# Side-chain swaps in a minibinder against a DksA/TraR zinc finger protein

The target is a zinc finger DksA/TraR C4-type domain-containing protein from Anaerolineae, possibly a single domain of it.

Target sequence: MNAQIDLVHMLERLISQQKVLTEQIEMEKKKVMPSPSTNQNQVDLAYDHTYRNRHSSLLENLEGRLKSVNGALKRLEEGTYGLCTNCGKVILPERLEALPDAALCMDCQRKEENEHAF

Starting binder: PLTPEELAEAVAKELRKYKKITAADIARILRKNFTEVREKPNPLPGQPPVFIAKIGDISLLGQLTGEKGSKFEFAVFSYKEHELVKGTIEFQ

Predicted starting complex, target first:
């Protein structure tokens, strides 16, 4: 019998990813931000704006990835892990092995990517 | 309250008393330490049903695997502490 997905192993991978992402988010939140009141020249203001934008974008990315991992953990607890959240079809085992938090089958993934092409 | 390690050992200790085991036996044993216990079909083809149990912030996920359910593989985990403890029990 070829069991292609070991759910306990997938759970272990997802918990590890959750821990790493949580730590990264906390570290990013603790970084010292330039104070708006320390210097008001144009160079310092441009630097502060760029740094805050990069910081916000990184946090949004990390939080989005954590949300995806937490979604997969929830699906494990509900007994629906491995089903596409859009169409209900089984996600290919090799896709889950490569991306344990995958929520969409390849067809639905392509469909969502095409919707954002423009 | 018991830790994931203590819960895993408590479950393993009870399971080791059995030479052969059924899904109903597993559910009964899990109910000794968990407030919610469910057995759900696995949506993945060719996969055994999944046992899911919860107490507070701690959960268990497990499956009867191997020849005719000869092995129970499980993990006890806590999202809050990012902890996971695995266990494997083999039956005759």
């Amino acid at each position: 019998m070829n069991a292609q997905i070991d759910l306990v192993h997938m759970l272990e991978r997802l918990i590890s990813q959750q821990k790493v992402l949580t730590e990264q988010i906390e570290m990013e939140k603790k970084k010292v931000m330039p104070s708006p009141s320390t210097n008001q020249n144009q160079v310092d203001l441009a630097y502060d704006h760029t740094y805050r934008n990069r910081h916000s974008s990184l946090l949004e990315n990390l939080e989005g990835r954590l949300k995806s991992v937490n979604g997969a953990l929830k699906r494990l607890e509900e007994g629906t892990y491995g089903l596409c959240t859009n169409c209900g079809k089984v996600i290919l085992p090799e896709r889950l092995e490569a991306l344990p938090d995958a929520a969409l089958c390849m067809d639905c993934q392509r469909k969502e990517e095409n919707e954002h092409a423009f | 309250p018991l830790t994931p390690e203590e819960l895993a050992e408590a479950v393993a200790k009870e399971l080791r008393k059995y030479k052969k085991i059924t899904a109903a036996d597993i559910a009964r044993i899990l109910r000794k330490n968990f407030t919610e216990v469910r057995e759900k079909p696995n949506p993945l083809p060719g996969q055994p049903p999944v046992f899911i149990a919860k107490i507070g912030d701690i959960s268990l996920l497990g499956q009867l695997t191997g020849e005719k359910g000869s092995k129970f593989e499980f993990a006890v985990f806590s999202y809050k502490e990012h902890e996971l403890v695995k266990g494997t029990i083999e039956f005759q």

Every structure and outcome here is a computed prediction, and none rests on measurement.

## Candidate 1

Q: What happens when the binder receives P45->H in a loop and F74->M in strand 4?

A: Predicted binding is reduced. P45 rests against target V90, whereas histidine finds no lasting partner. Position 74 only grazes target V8 either way, so the lost proline contact is the likelier cause.

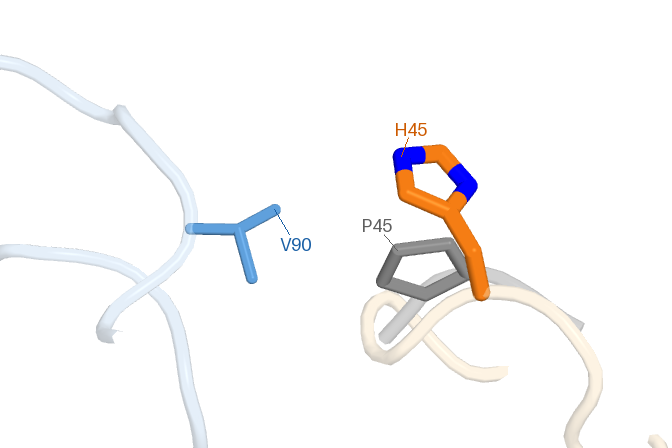
P45->H beside target V90, with the old side chain gray, the new one orange and target residues blue. Only one of the repeated predictions is pictured each time, with dashes for its possible hydrogen bonds; the text follows the consensus of the predictions, so the two can differ.

## Candidate 2

Q: How do H82->Y and L84->Y, both in strand 5, fare?

A: Predicted binding is unchanged. Y82 moves the hydrogen bond from target Q18 to T22 and leaves K19. Y84 covers target L11, E12 and I15 as leucine does. The starting binder remains the best design so far.

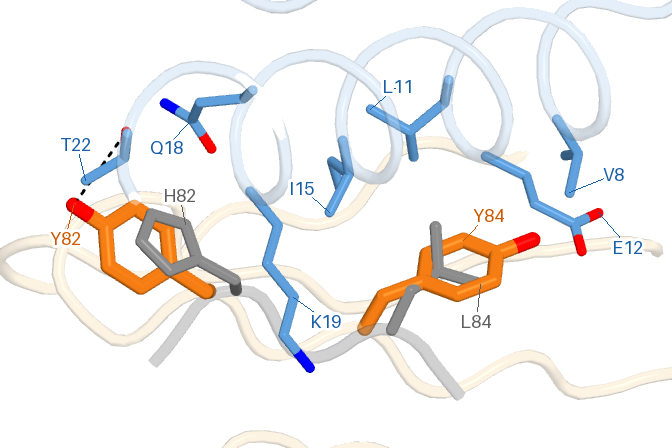
H82->Y and L84->Y along the target from V8 to T22.

## Candidate 3

Q: What about I52->V in strand 2 with S59->V in strand 3?

A: The modelled interface holds level. The shorter V52 hardly reaches target E77, and V59, lacking a hydroxyl, leans on E77 instead of hydrogen-bonding to it. Binder K40 gains a bond to the E77 backbone, perhaps compensating.

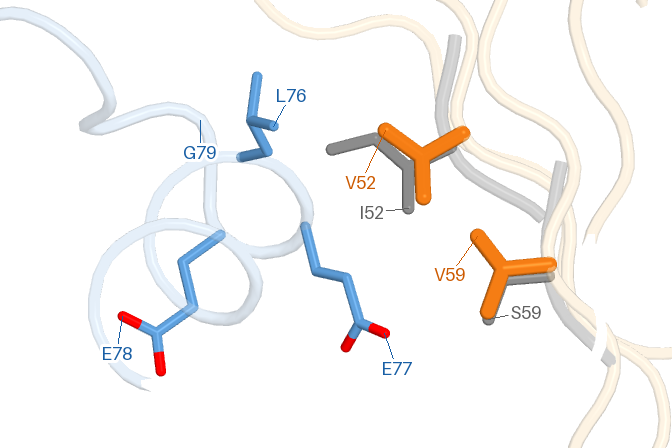
I52->V and S59->V near target L76, E77, E78 and G79.

## Candidate 4

Q: What follows from I52->K in strand 2 and K86->Q in strand 5?

A: The modelled interface deteriorates. K52 adds a hydrogen bond to the backbone of target E77. Neutral Q86 hydrogen-bonds to target E12 but gives up the salt bridge and the contact with V8, which may cost more.

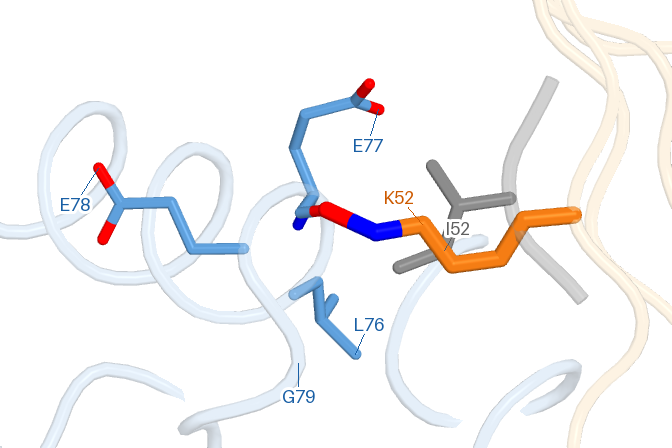
I52->K near target L76, E77, E78 and G79.

## Candidate 5

Q: How does L61->W in strand 3 do alongside K86->H?

A: Predicted binding drops. W61 keeps target L7 and L76, trades V8 for L11, and hydrogen-bonds to the L76 backbone. H86 scarcely reaches target V8 or E12. The missing salt bridge is again a suspect, though tryptophan's bulk could contribute.

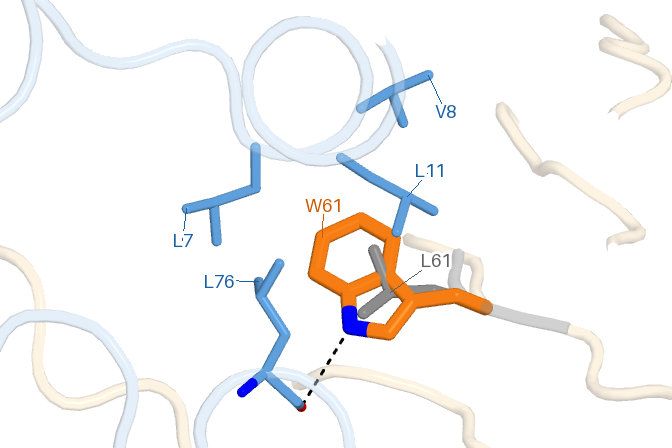
L61->W among target L7, V8, L11 and L76.

## Candidate 6

Q: What do K54->R in strand 2 and F74->L do?

A: They leave predicted binding unchanged. Arginine loses lysine's contact with target E77, and L74 stays at the fringe of target V8. Neither position appears to contribute much here.

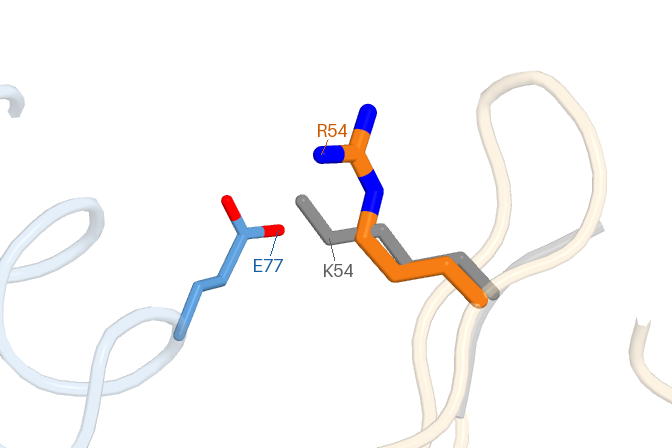
K54->R near target E77.

## Candidate 7

Q: What is the effect of K40->D in strand 1 with L84->I?

A: The modelled interface is about as good as before. Aspartate cannot donate lysine's hydrogen bond to the backbone of target E78, and binder P43 leaves target T80. I84, similarly hydrophobic to leucine, preserves the contacts with target L11, E12 and I15.

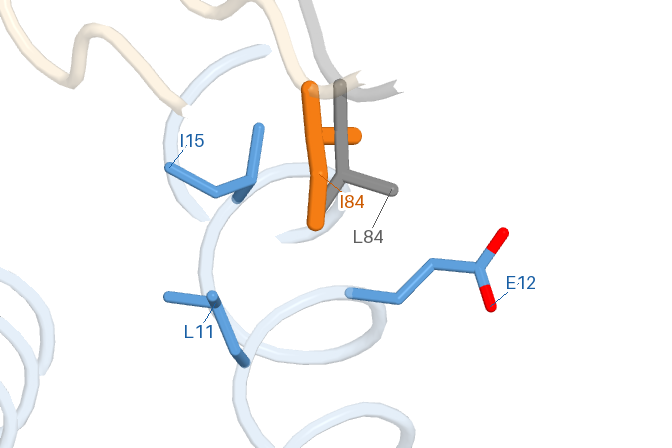
L84->I against target L11, E12 and I15.

## Candidate 8

Q: How does the binder respond to P43->T in a loop and I52->N?

A: Predicted binding stays level. T43 keeps target L83 and exchanges contact with T80 for a hydrogen bond to the G79 backbone. N52 bonds to the backbone of target E77. These polar gains may offset lost packing, including binder L44's against target I5.

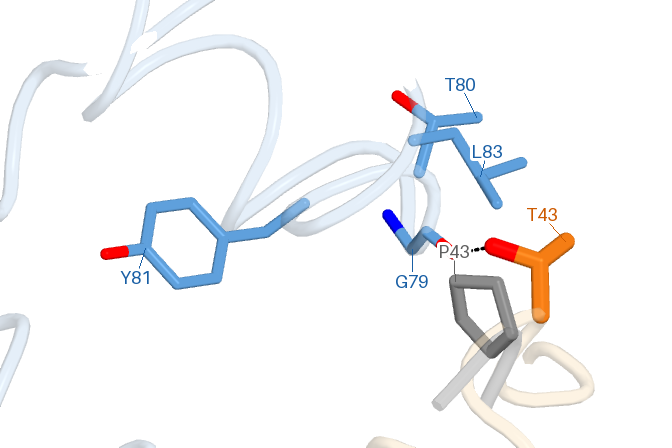
P43->T near target G79, T80, Y81 and L83.

## Candidate 9

Q: What comes of K54->Y with A75->P in strand 4?

A: Predicted binding is greatly reduced. The model cannot place the binder reliably, so there are no new contacts to read. A75 only skims target V8 and L11, but proline lacks the backbone NH used in strand pairing and may disrupt the sheet. Y54 cannot be ruled out.

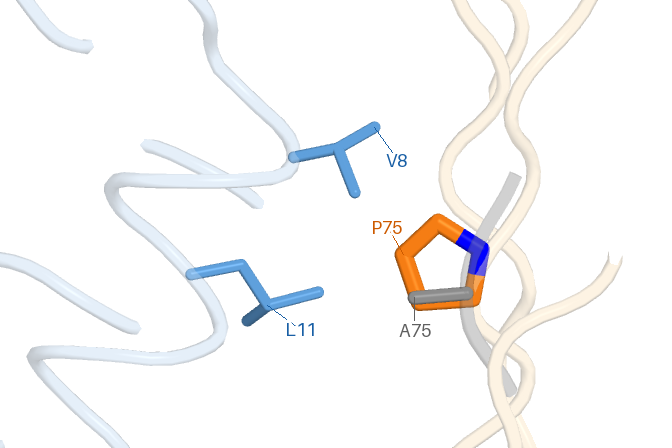
A75->P with target V8 and L11.

## Candidate 10

Q: What about L44->K in a loop and E73->Y in strand 4?

A: The modelled interface deteriorates. L44 nestles against target I5, G82 and L96, while lysine abandons this largely nonpolar patch for A3. Y73 removes a negative charge near target D6 and lies against D6 and V8. Binder K40, P43 and L61 also lose contacts, suggesting that the loop helps seat its surroundings.

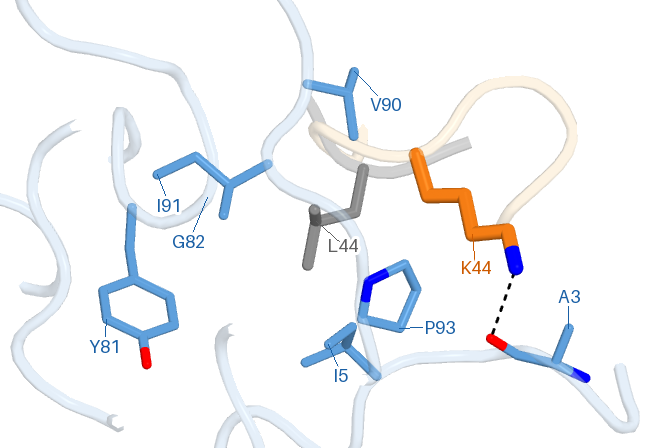
L44->K amid target A3, I5, G82 and nearby residues.

## Candidate 11

Q: How do Q47->M in a loop and E73->T perform?

A: Predicted binding is unchanged. M47 settles against target Q4 and I5, which glutamine only brushes. T73 touches target V8 and removes the like charge beside D6. Binder L61 loses target L76, but the contacts do not clearly explain why the gains bring nothing.

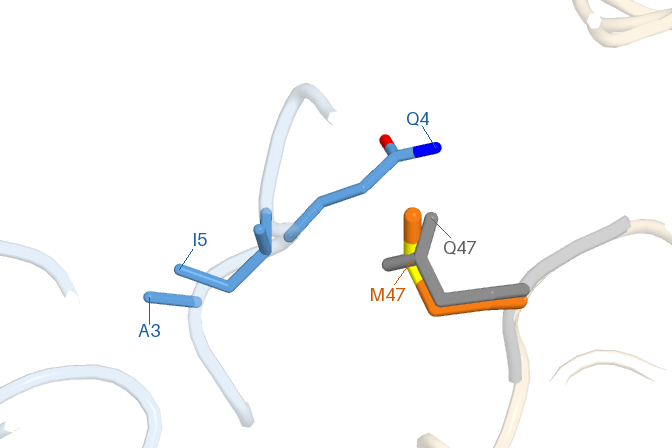
Q47->M beside target A3, Q4 and I5.

## Candidate 12

Q: What results from I52->A and L61->K?

A: Predicted binding is reduced. A52 is too short to hold target E77. K61 forms a salt bridge with E77, bonds to the L76 backbone and touches L11, but loses leucine's packing against L7, V8 and L76. A charge probably suits that hydrophobic patch poorly.

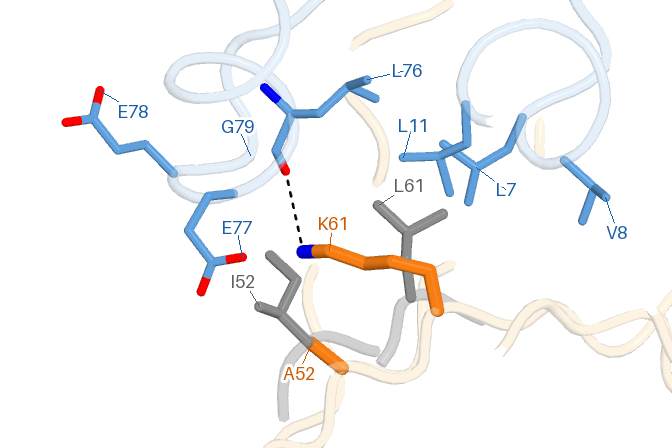
L61->K and I52->A near target L7, V8, L11 and L76 through G79.

## Candidate 13

Q: What happens with A75->W and H82->L?

A: The modelled interface deteriorates. W75 reaches target V8 and L11 and hydrogen-bonds to E12, but binder Q63 and K86 lose target L7 and V8 respectively, possibly through crowding. L82 gives up target T22 and the hydrogen bond to Q18. Either swap could be responsible.

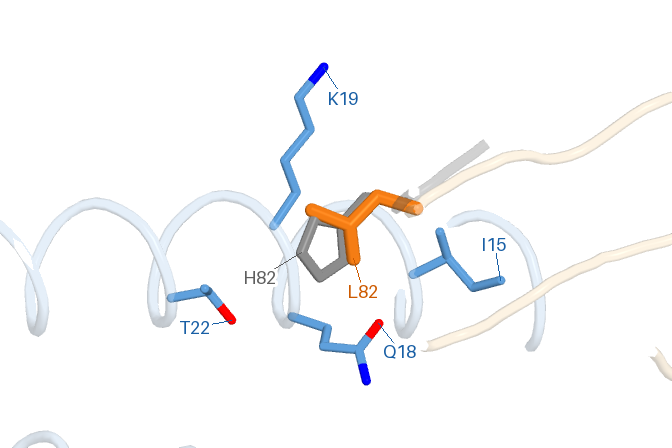
H82->L beside target I15, Q18, K19 and T22.

## Candidate 14

Q: How does I52->K fare when paired with K40->N?

A: Predicted binding shows no real change. N40 loses the bond to target E78, while K52 bonds to the backbone of target L76 and E77. Lysine seems acceptable here, which points toward K86->Q as the trouble in candidate 4.

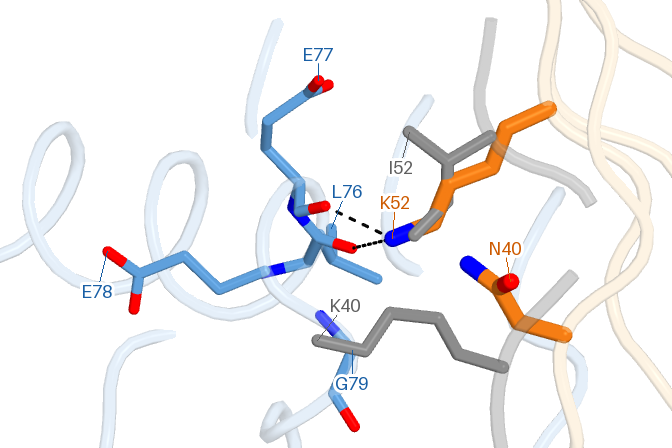
I52->K and K40->N near target L76, E77, E78 and G79.

## Candidate 15

Q: What do E83->Q and L84->Y, neighbours in strand 5, bring?

A: The modelled interface neither improves nor deteriorates. Position 83 stays marginal to target I15. As in candidate 2, Y84 covers the same target residues as leucine, while binder K86 stops packing against target E12.

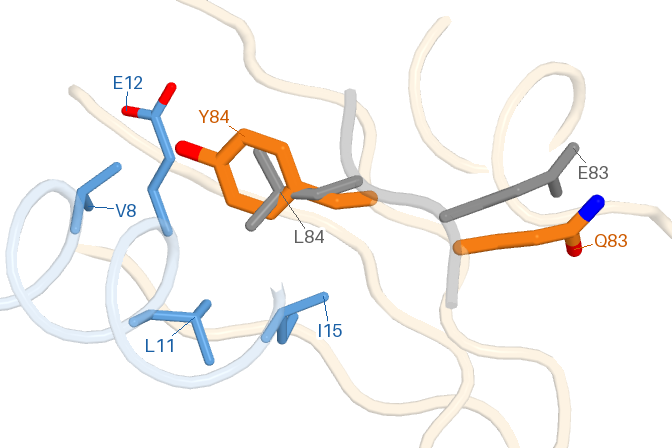
L84->Y and E83->Q near target V8, L11, E12 and I15.

## Candidate 16

Q: What about F74->Y together with Y79->H in a loop?

A: Predicted binding is improved. H79 keeps tyrosine's contacts with target L73 and E77 and adds a hydrogen bond to E77. Y74 still only grazes target V8, making histidine the more plausible contributor, although binder Q63 slips off target L7. Both swaps carry forward into the best design so far.

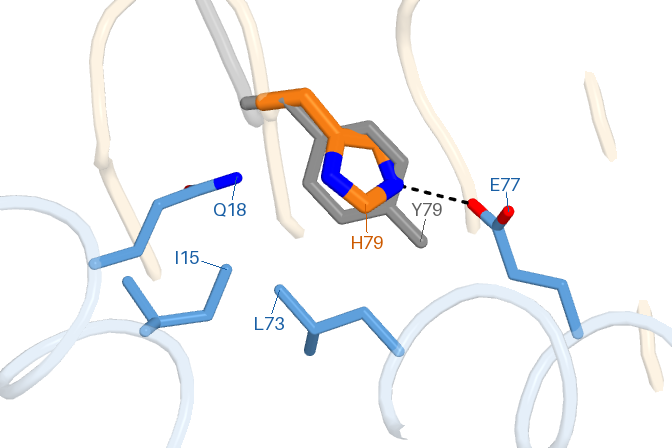
Y79->H among target I15, Q18, L73 and E77.

## Candidate 17

Q: On this new background, what do H79->Y and L84->F do?

A: Predicted binding falls. The restored tyrosine loses the hydrogen bond to target E77 and only skims E77 and L73, perhaps because its longer side chain fits less well. F84 keeps leucine's partners, but binder H82 and K86 lose packing against target K19 and E12 respectively. Neither swap is kept.

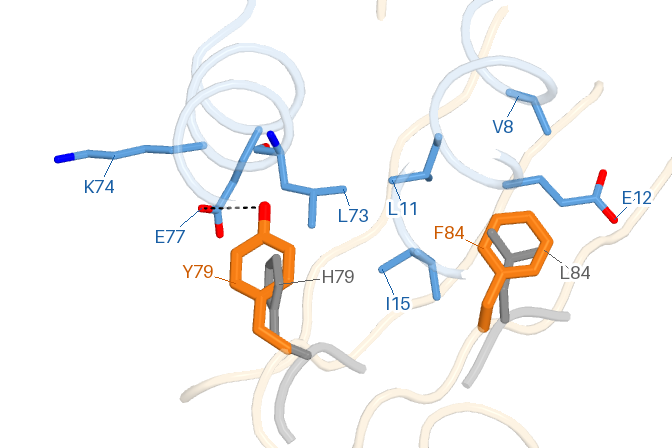
L84->F and H79->Y with target residues including L11, I15, L73 and E77.

## Candidate 18

Q: What follows from Q63->Y in strand 3 and H79->I?

A: The modelled interface improves, and both swaps are kept. Where glutamine hardly meets target L7, Y63 lies against L7 and V8 and hydrogen-bonds to their backbone and to D6. I79 retains target L73 and E77, losing the E77 hydrogen bond while its own backbone bonds to target Q18. These gains apparently outweigh losses at binder L61, F77 and H82, though neither swap is tested alone.

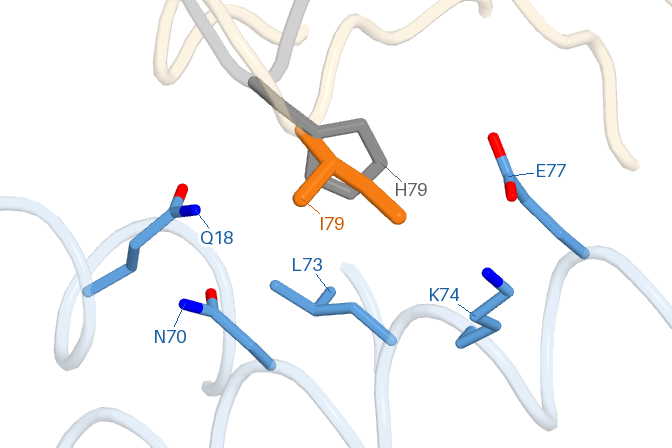
H79->I among target Q18, N70, L73, K74 and E77.

## What this target wants from a binder

Candidate 18 is the best design overall. It carries Q63->Y, F74->Y and Y79->I, and its predicted binding is greatly improved over the start, with a confidently modelled interface.

Final binder: PLTPEELAEAVAKELRKYKKITAADIARILRKNFTEVREKPNPLPGQPPVFIAKIGDISLLGYLTGEKGSKFEYAVFSIKEHELVKGTIEFQ

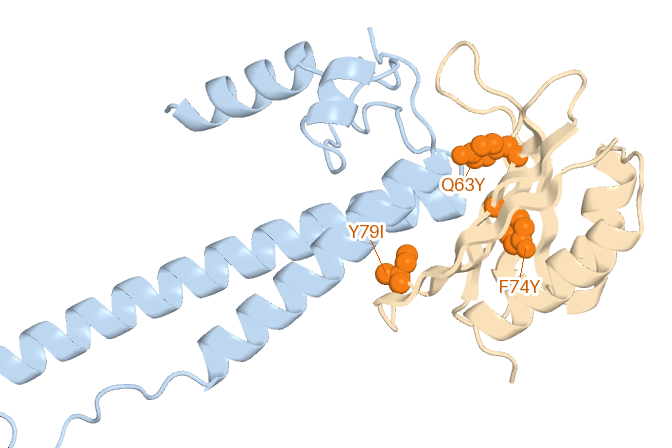
The final complex, with the target pale blue, the binder pale orange and side chains that differ from the start as orange spheres.

The predictions favor hydrophobic binder side chains over the target's nonpolar patches: L44 against I5 and L96, L61 against L76, F77 against L11, and L84 against L11 and I15. Isoleucine or tyrosine also seems acceptable at binder position 84.

Around these, the favored designs combine packing with polar contacts. Binder Y63 offers a ring and a hydroxyl to target D6, L7 and V8, and K86 supplies a positive charge to target E12. Binder position 79 appears to suit histidine or isoleucine against target L73 and E77, while H82 lies along target Q18, K19 and T22. Binder positions 40, 52 and 59 look more forgiving.

Since all swaps come in pairs, the cautions are inferences. The predictions argue against lysine at binder positions 44 or 61, replacing P45 or K86, tryptophan at 61 or 75, and especially proline within strand 4.